Engineer: What is the target, and where is the site?

Analyst: It is a xylose isomerase-like TIM barrel from Paenibacillus sp. OV219, possibly just one domain. The site spans largely hydrophobic strands, neighbouring helices and loops with several polar residues. All structures and effects here are computed predictions for the interface, not measurements.

Engineer: The target sequence is: MYLLLEPLNRYEDHMINRVEQAVSLIQRTGSSHIKVMADFFHMNIEEADITASIEQHYSNIGYFHLADSARKEPGTGHLDFRQPFAKLKELRYEGFLSLECGLSGERSKSLSDSVRYLKNNA

The starting binder, our first reference, is: RPAAAVVSILRDEQGRQAIRLQVPGIDITSIDITEIGPNVFRVTLEAVRDGVEREVIIDIDLDDVSVTVTGDPDDVDVDVDVDDIDVNIDF

Here is the predicted structure of the unmutated complex.
Amino acid sequence: MYLLLEPLNRYEDHMINRVEQAVSLIQRTGSSHIKVMADFFHMNIEEADITASIEQHYSNIGYFHLADSARKEPGTGHLDFRQPFAKLKELRYEGFLSLECGLSGERSKSLSDSVRYLKNNA
Amino acid sequence: RPAAAVVSILRDEQGRQAIRLQVPGIDITSIDITEIGPNVFRVTLEAVRDGVEREVIIDIDLDDVSVTVTGDPDDVDVDVDVDDIDVNIDF
Repeated sequence: MYLLLEPLNRYEDHMINRVEQAVSLIQRTGSSHIKVMADFFHMNIEEADITASIEQHYSNIGYFHLADSARKEPGTGHLDFRQPFAKLKELRYEGFLSLECGLSGERSKSLSDSVRYLKNNA
Repeated sequence: RPAAAVVSILRDEQGRQAIRLQVPGIDITSIDITEIGPNVFRVTLEAVRDGVEREVIIDIDLDDVSVTVTGDPDDVDVDVDVDDIDVNIDF
């Protein structure tokens, strides 16, 4: 089990906005049971390059949350999931990724469309 | 949200658990995280409100899945919740 530290965008947090900042706090603990929760909605606002941040800090990331640019399900906005997902496959990411987002329509259809979108673009 | 910190117990449909910490408090001036025992973390938050220093201590036990908050409740809030629903993606 992990303790997960989540960076939040500048409109929700003023102390920890980028993955790098969370990693600095985590590394000072010396523990392998504290990791970053990396949320694509927040990373789209705060990271200069999402894929580069994932690659640079991979060993300190333990969980991903997924949302598109408008904080609705992936596939409904302009966020590019293809490059980050290709990087995660290259790095042999074995953890889970979870949707944490609003939905653009009916729950069952919105979720199935989004999962299909991610699998087709991953 | 005006809370100093939000601690969420995450549970997925496979029964896996994690504890998520967010620190959205606008008056927070310092965050320190220390492992004070096997799988026990102490998060120390310092804040300044109206020129007065405040301190909140959040002890998180990963084995017991428990959160204990110590500090001045009038000016520094910690929300503790349970988030039961994740849709997991495999690839």

Every swap is on the binder. Its I28 touches target M15 and makes a backbone hydrogen bond to H14. Is binding worse or better with I28→L?

Analyst: Better, by prediction, so this becomes the reference. Leucine keeps both contacts. Elsewhere, binder V23 meets target I16, and binder I85 replaces V87 in pairing with target L99, which may explain the gain.

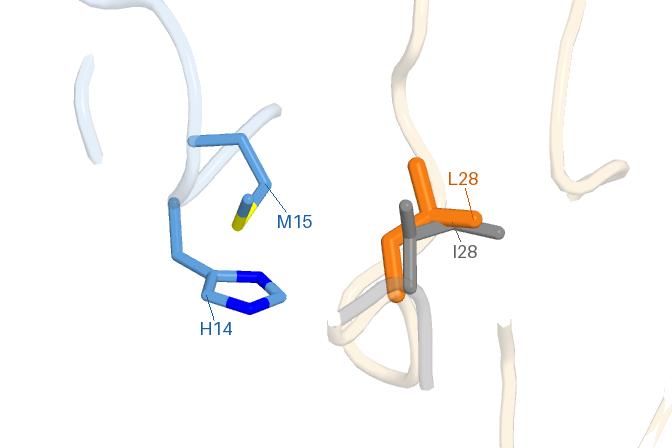
I28→L beside target H14 and M15, with the old side chain gray, the new orange and the target blue. In every panel, a dashed line is a polar contact in that particular model; only those that persist from model to model count as bonds in the text.

Engineer: A18 touches target L4, Q22 hydrogen-bonds to E6, P24 grazes L8, and I33 contacts T29 and I34. Is binding impaired by A18→V/Q22→F/P24→G/I33→F?

Analyst: Yes, severely in the prediction. Binder F33 reaches target M1 through L3, but F22 cannot hydrogen-bond to E6, and binder I19 loses its backbone bond to target Y2. No single swap can be blamed.

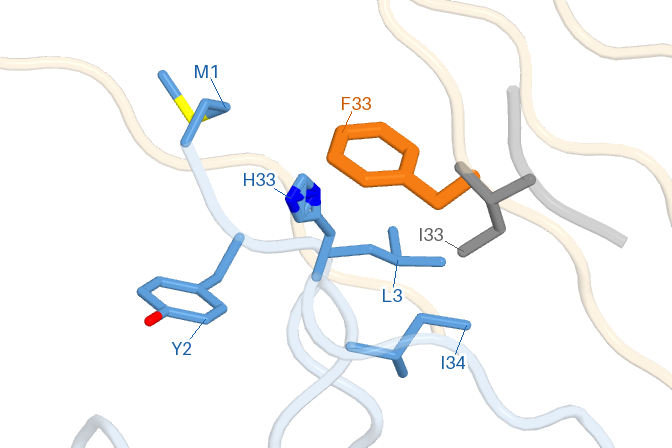
I33→F with target M1, Y2, L3, H33 and I34.

Engineer: V87 lies against target L66 and L97 through L99. Does V87→I make the binder stick better?

Analyst: No, predicted binding stays roughly level, and the reference stands. Isoleucine keeps the three leucine contacts and the backbone bond to L97, so its extra carbon apparently adds little.

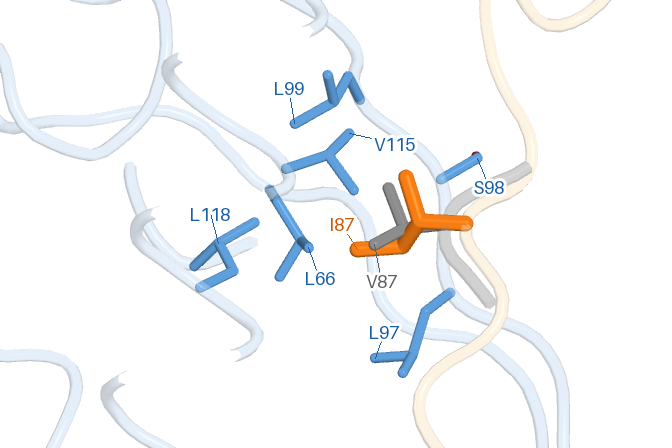
V87→I among target L66, L97, S98 and L99.

Engineer: P24 only brushes target L8, E12 and D13. Worse or better with P24→S?

Analyst: Worse, as modelled. Serine makes little contact too, while binder V23 loses target I16. Proline's rigidity may help position this loop.

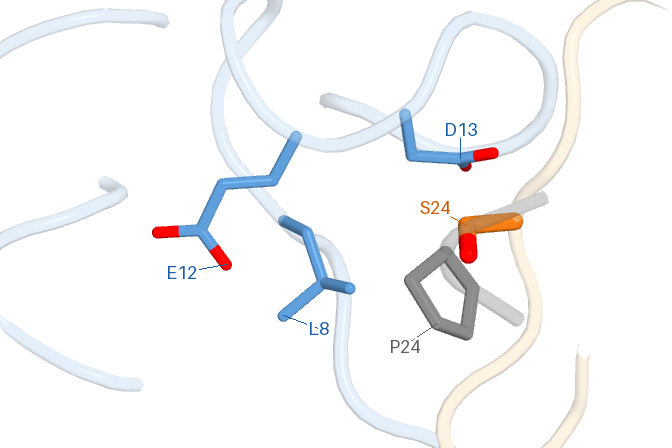
P24→S near target L8, E12 and D13.

Engineer: V23 rests on target I16. Does V23→Q impair binding?

Analyst: Yes, it is predicted to. Glutamine skims several residues without settling on any; a polar amide probably suits I16 less than a compact hydrophobic group.

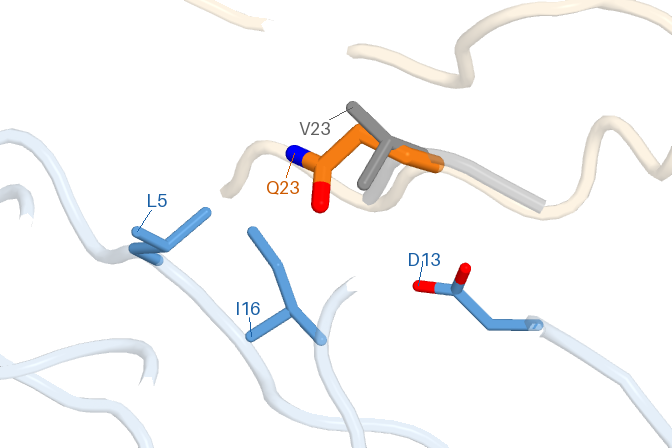
V23→Q near target L5, D13 and I16.

Engineer: A18 meets target L4, P24 grazes L8, I26's backbone bonds to H14, and V87 sits among leucines. Does A18→I/P24→Y/I26→V/V87→E improve binding?

Analyst: No, predicted binding worsens. Binder E87 forms a salt bridge with target R107 but leaves L66 and L97, and binder R20 loses its bridge to target E6. Those losses may outweigh the gain.

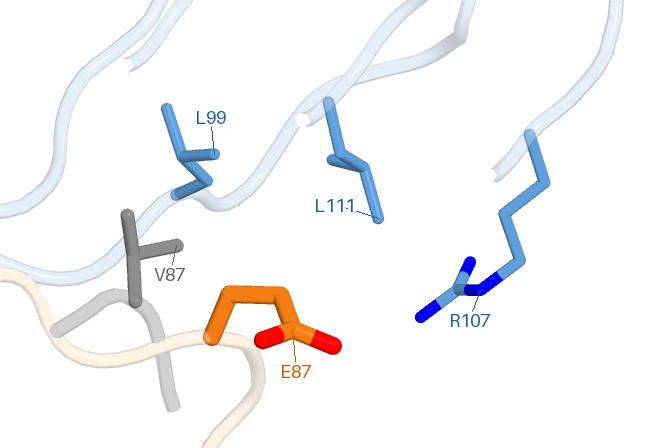
V87→E with target L99, R107 and L111.

Engineer: I31 covers target M15 and I16. Worse or better with I31→Q?

Analyst: The prediction is worse. Glutamine touches both, but presumably matches their oily side chains less well, and binder V23 slips off I16.

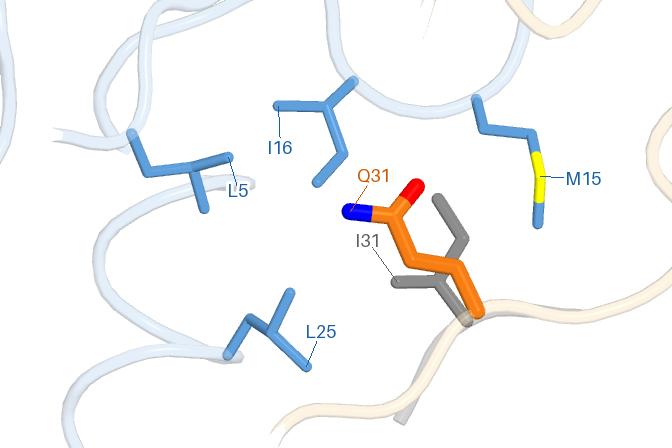
I31→Q with target L5, M15, I16 and L25.

Engineer: S30 hardly reaches target M15. Is binding impaired by S30→M?

Analyst: Yes, in the model. Methionine gets no better grip, and the binder's distant tail rearranges. The local contacts don't explain the decline.

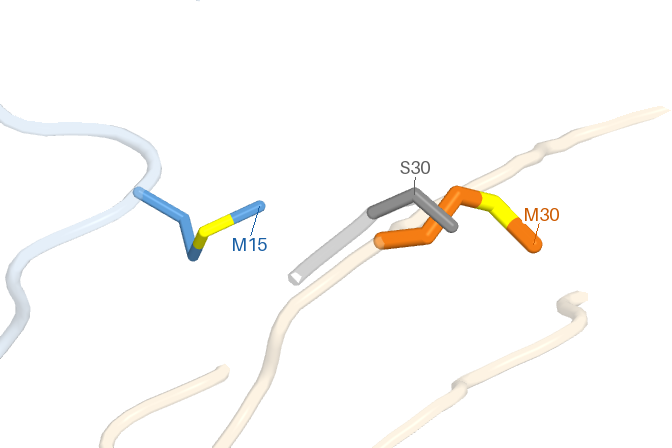
S30→M near target M15.

Engineer: Back to V23, against target I16. Does the binder stick better with V23→W?

Analyst: No, it is predicted to bind far worse. Tryptophan hydrogen-bonds to target D13 but gives up packing on I16. The ring is probably too bulky for valine's place.

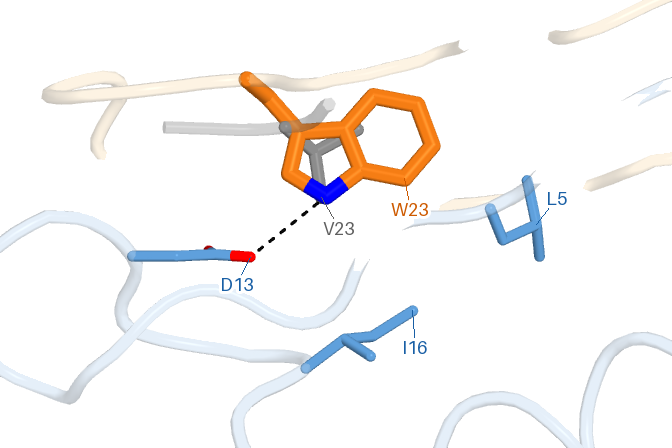
V23→W with target L5, D13 and I16.

Engineer: Q22 hydrogen-bonds to target E6 and touches L8. Worse or better with Q22→K?

Analyst: Computed binding is worse. Lysine lies against both, yet makes no hydrogen bond or salt bridge to E6. The amide's geometry seems more useful than an opposite charge.

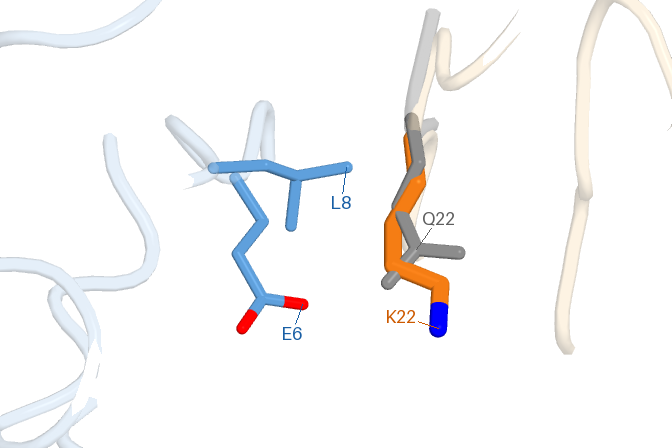
Q22→K beside target E6 and L8.

Engineer: I33 nestles against target T29 and I34. Does I33→K impair binding?

Analyst: Yes, by prediction. Lysine bonds to the backbone of target M1 and touches L3 and I34, but leaves T29. A charge likely fits this hydrophobic patch poorly.

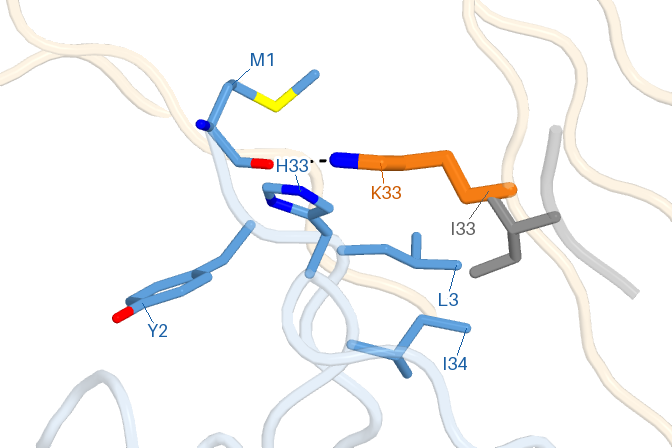
I33→K with target M1, Y2, L3, H33 and I34.

Engineer: The backbones of I26 and L28 bond to target H14, while P24 grazes L8 and S30 grazes M15. Does P24→Q/I26→L/L28→V/S30→D help binding?

Analyst: No, this variant is predicted to bind worse. Binder L26 gains target D13, but both bonds to H14 disappear, plausibly loosening the loop.

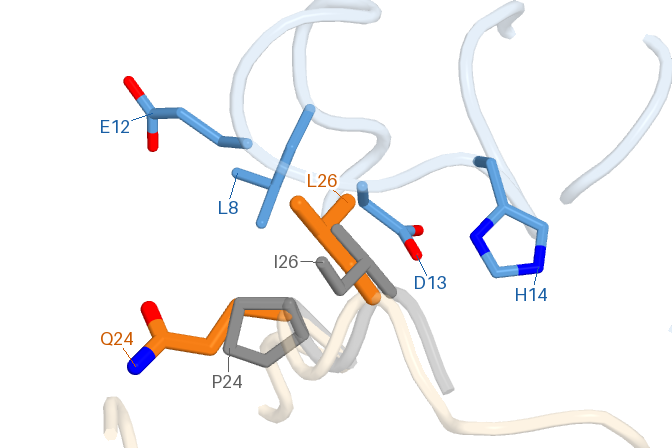
I26→L and P24→Q near target L8, E12, D13 and H14.

Engineer: L21 pairs its backbone with target L4 and E6 and touches L5. Worse or better with L21→P?

Analyst: Far worse, as predicted. The position loses steady contact and the binder shifts. Proline has no backbone NH to donate, which likely breaks the strand pairing.

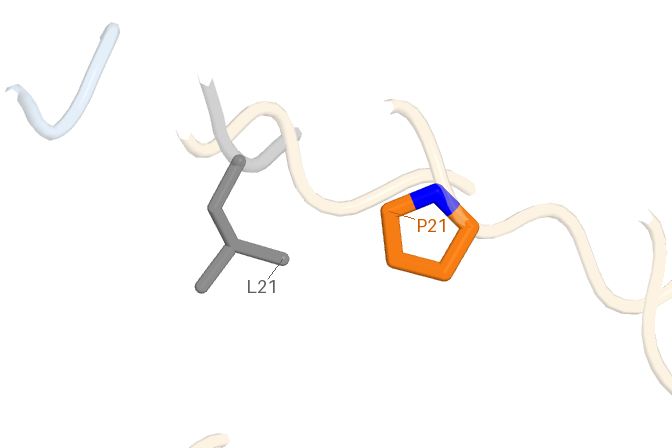
L21→P, with no target residue close enough to draw.

Engineer: F41 contacts target L3, S31, H33 and I34. Is binding impaired by F41→S?

Analyst: Yes, modelled binding weakens. Serine merely brushes target M1, and the binder repositions, probably because nothing fills the ring's space.

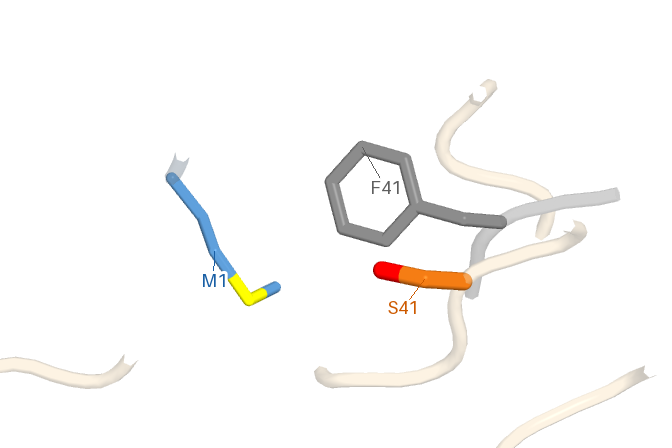
F41→S near target M1.

Engineer: V23 touches target I16, E35 grazes S31, F41 fills its patch by L3, and D86 skims L97. Does V23→I/E35→F/F41→Q/D86→R make it stick better?

Analyst: No, predicted binding falls sharply. Binder I23 adds target L5, F35 meets H33 and R86 meets F96, but Q41 abandons the patch. That echoes the serine variant, though the other swaps may contribute.

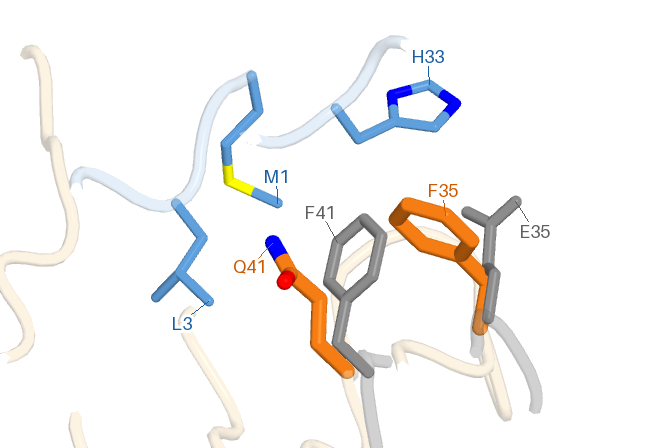
F41→Q and E35→F with target M1, L3 and H33.

Engineer: A3 has no steady contact, V23 touches target I16, L28 touches M15, and D84 hydrogen-bonds to Y63. Worse or better with A3→P/V23→I/L28→I/D84→E?

Analyst: Better in the prediction, making this the reference. Binder E84 bonds to both target Y63 and H65 and rests against S98. Binder P3 stays clear, I23 touches only lightly, and I28 keeps leucine's contacts. Glutamate's longer reach is a plausible cause, but no variant isolates it.

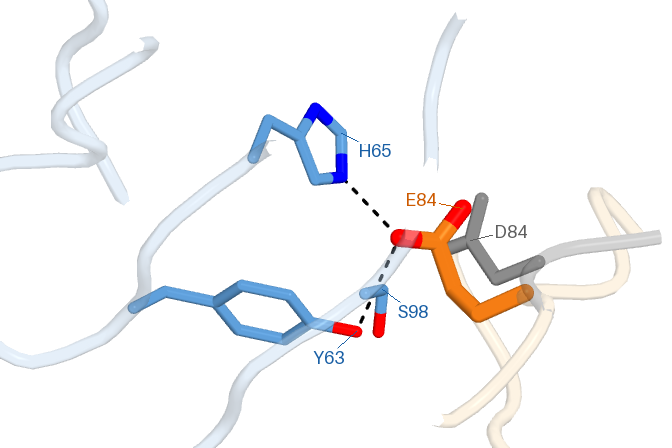
D84→E with target Y63, H65 and S98.

Engineer: E35 only grazes target S31. Does E35→R impair binding?

Analyst: Yes, heavily, according to the model. Arginine finds no steady partner, and binder R20, Q22 and I31 lose some packing. Local contacts don't explain so large a drop.

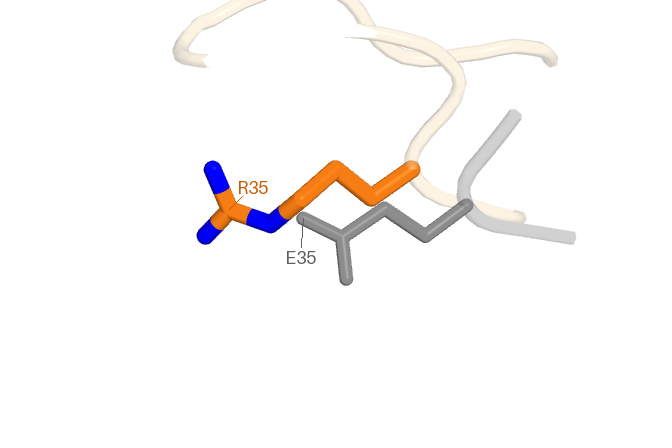
E35→R, with no target residue close enough to draw.

Engineer: R20 forms salt bridges with target E6 and E100, I23 skims I16, F41 covers L3, and V87 sits among leucines. Does R20→N/I23→V/F41→Q/V87→S improve binding?

Analyst: No, it is predicted to be much worse, and the binder moves. Its N20 hydrogen-bonds to target E6 without either bridge, while Q41 and S87 surrender their hydrophobic patches. Several losses probably combine.

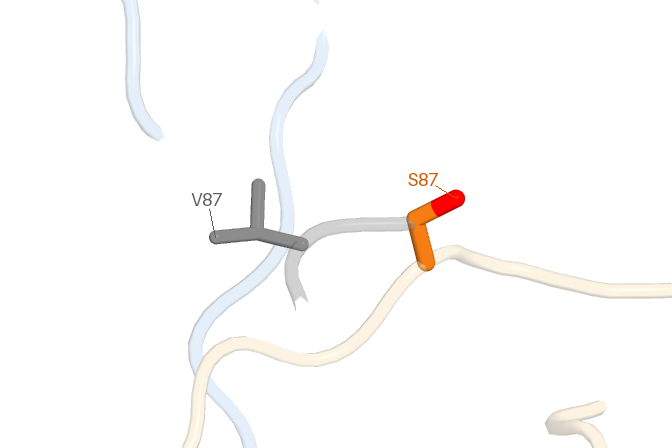
V87→S, with no target residue close enough to draw.

Engineer: I19 pairs with target Y2 and L4 and touches L3, V65 touches M1, D12 grazes F96, and D86 grazes L97. Worse or better with D12→H/I19→Q/V65→S/D86→K?

Analyst: Much worse, by prediction. The binder shifts, its Q19 and S65 lose steady contact, and its H12 and K86 barely reach the target. Losing hydrophobic support may dislodge the paired strand.

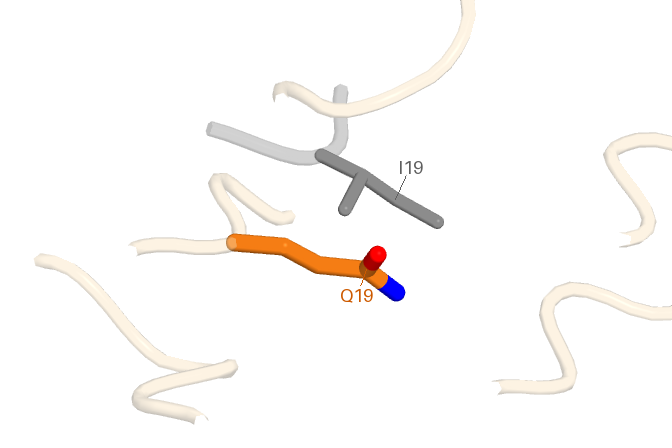
I19→Q, with no target residue close enough to draw.

Engineer: Which design is best overall?

Analyst: The A3→P/V23→I/L28→I/D84→E variant, predicted to bind far better than the start, with a confidently modelled interface. Position 28 is back to its original isoleucine.

Its sequence is: RPPAAVVSILRDEQGRQAIRLQIPGIDITSIDITEIGPNVFRVTLEAVRDGVEREVIIDIDLDDVSVTVTGDPDDVDVDVDVDEIDVNIDF

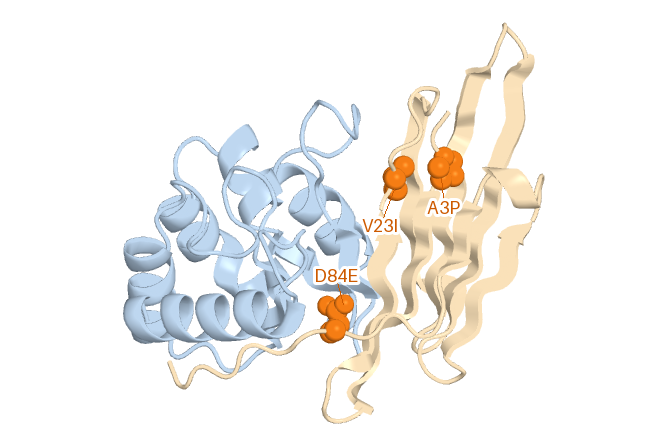
The final complex, target pale blue and binder pale orange, with side chains that differ from the start as orange spheres.

Engineer: So what does this target want from a binder?

Analyst: The predictions favor backbone pairing at two places: binder I19 and L21 along target Y2, L4 and E6, and binder I85 and V87 along target L99 and L97.

Around these, they favor hydrophobic binder side chains: a compact one at 23, isoleucine or leucine at 28, isoleucines at 31 and 33, phenylalanine at 41, and valine or isoleucine at 87. Binder I89 and F91 add packing, though no swap tests them.

For polar contacts, the best design places R20 by target E6 and E100, Q22 by E6, and E84 by Y63 and H65; only Q22 is tested alone.

The predictions disfavor proline at binder position 21, tryptophan at 23, arginine at 35, and polar replacements in the hydrophobic patches. They also favor keeping binder P24 and S30, although both hardly touch the target.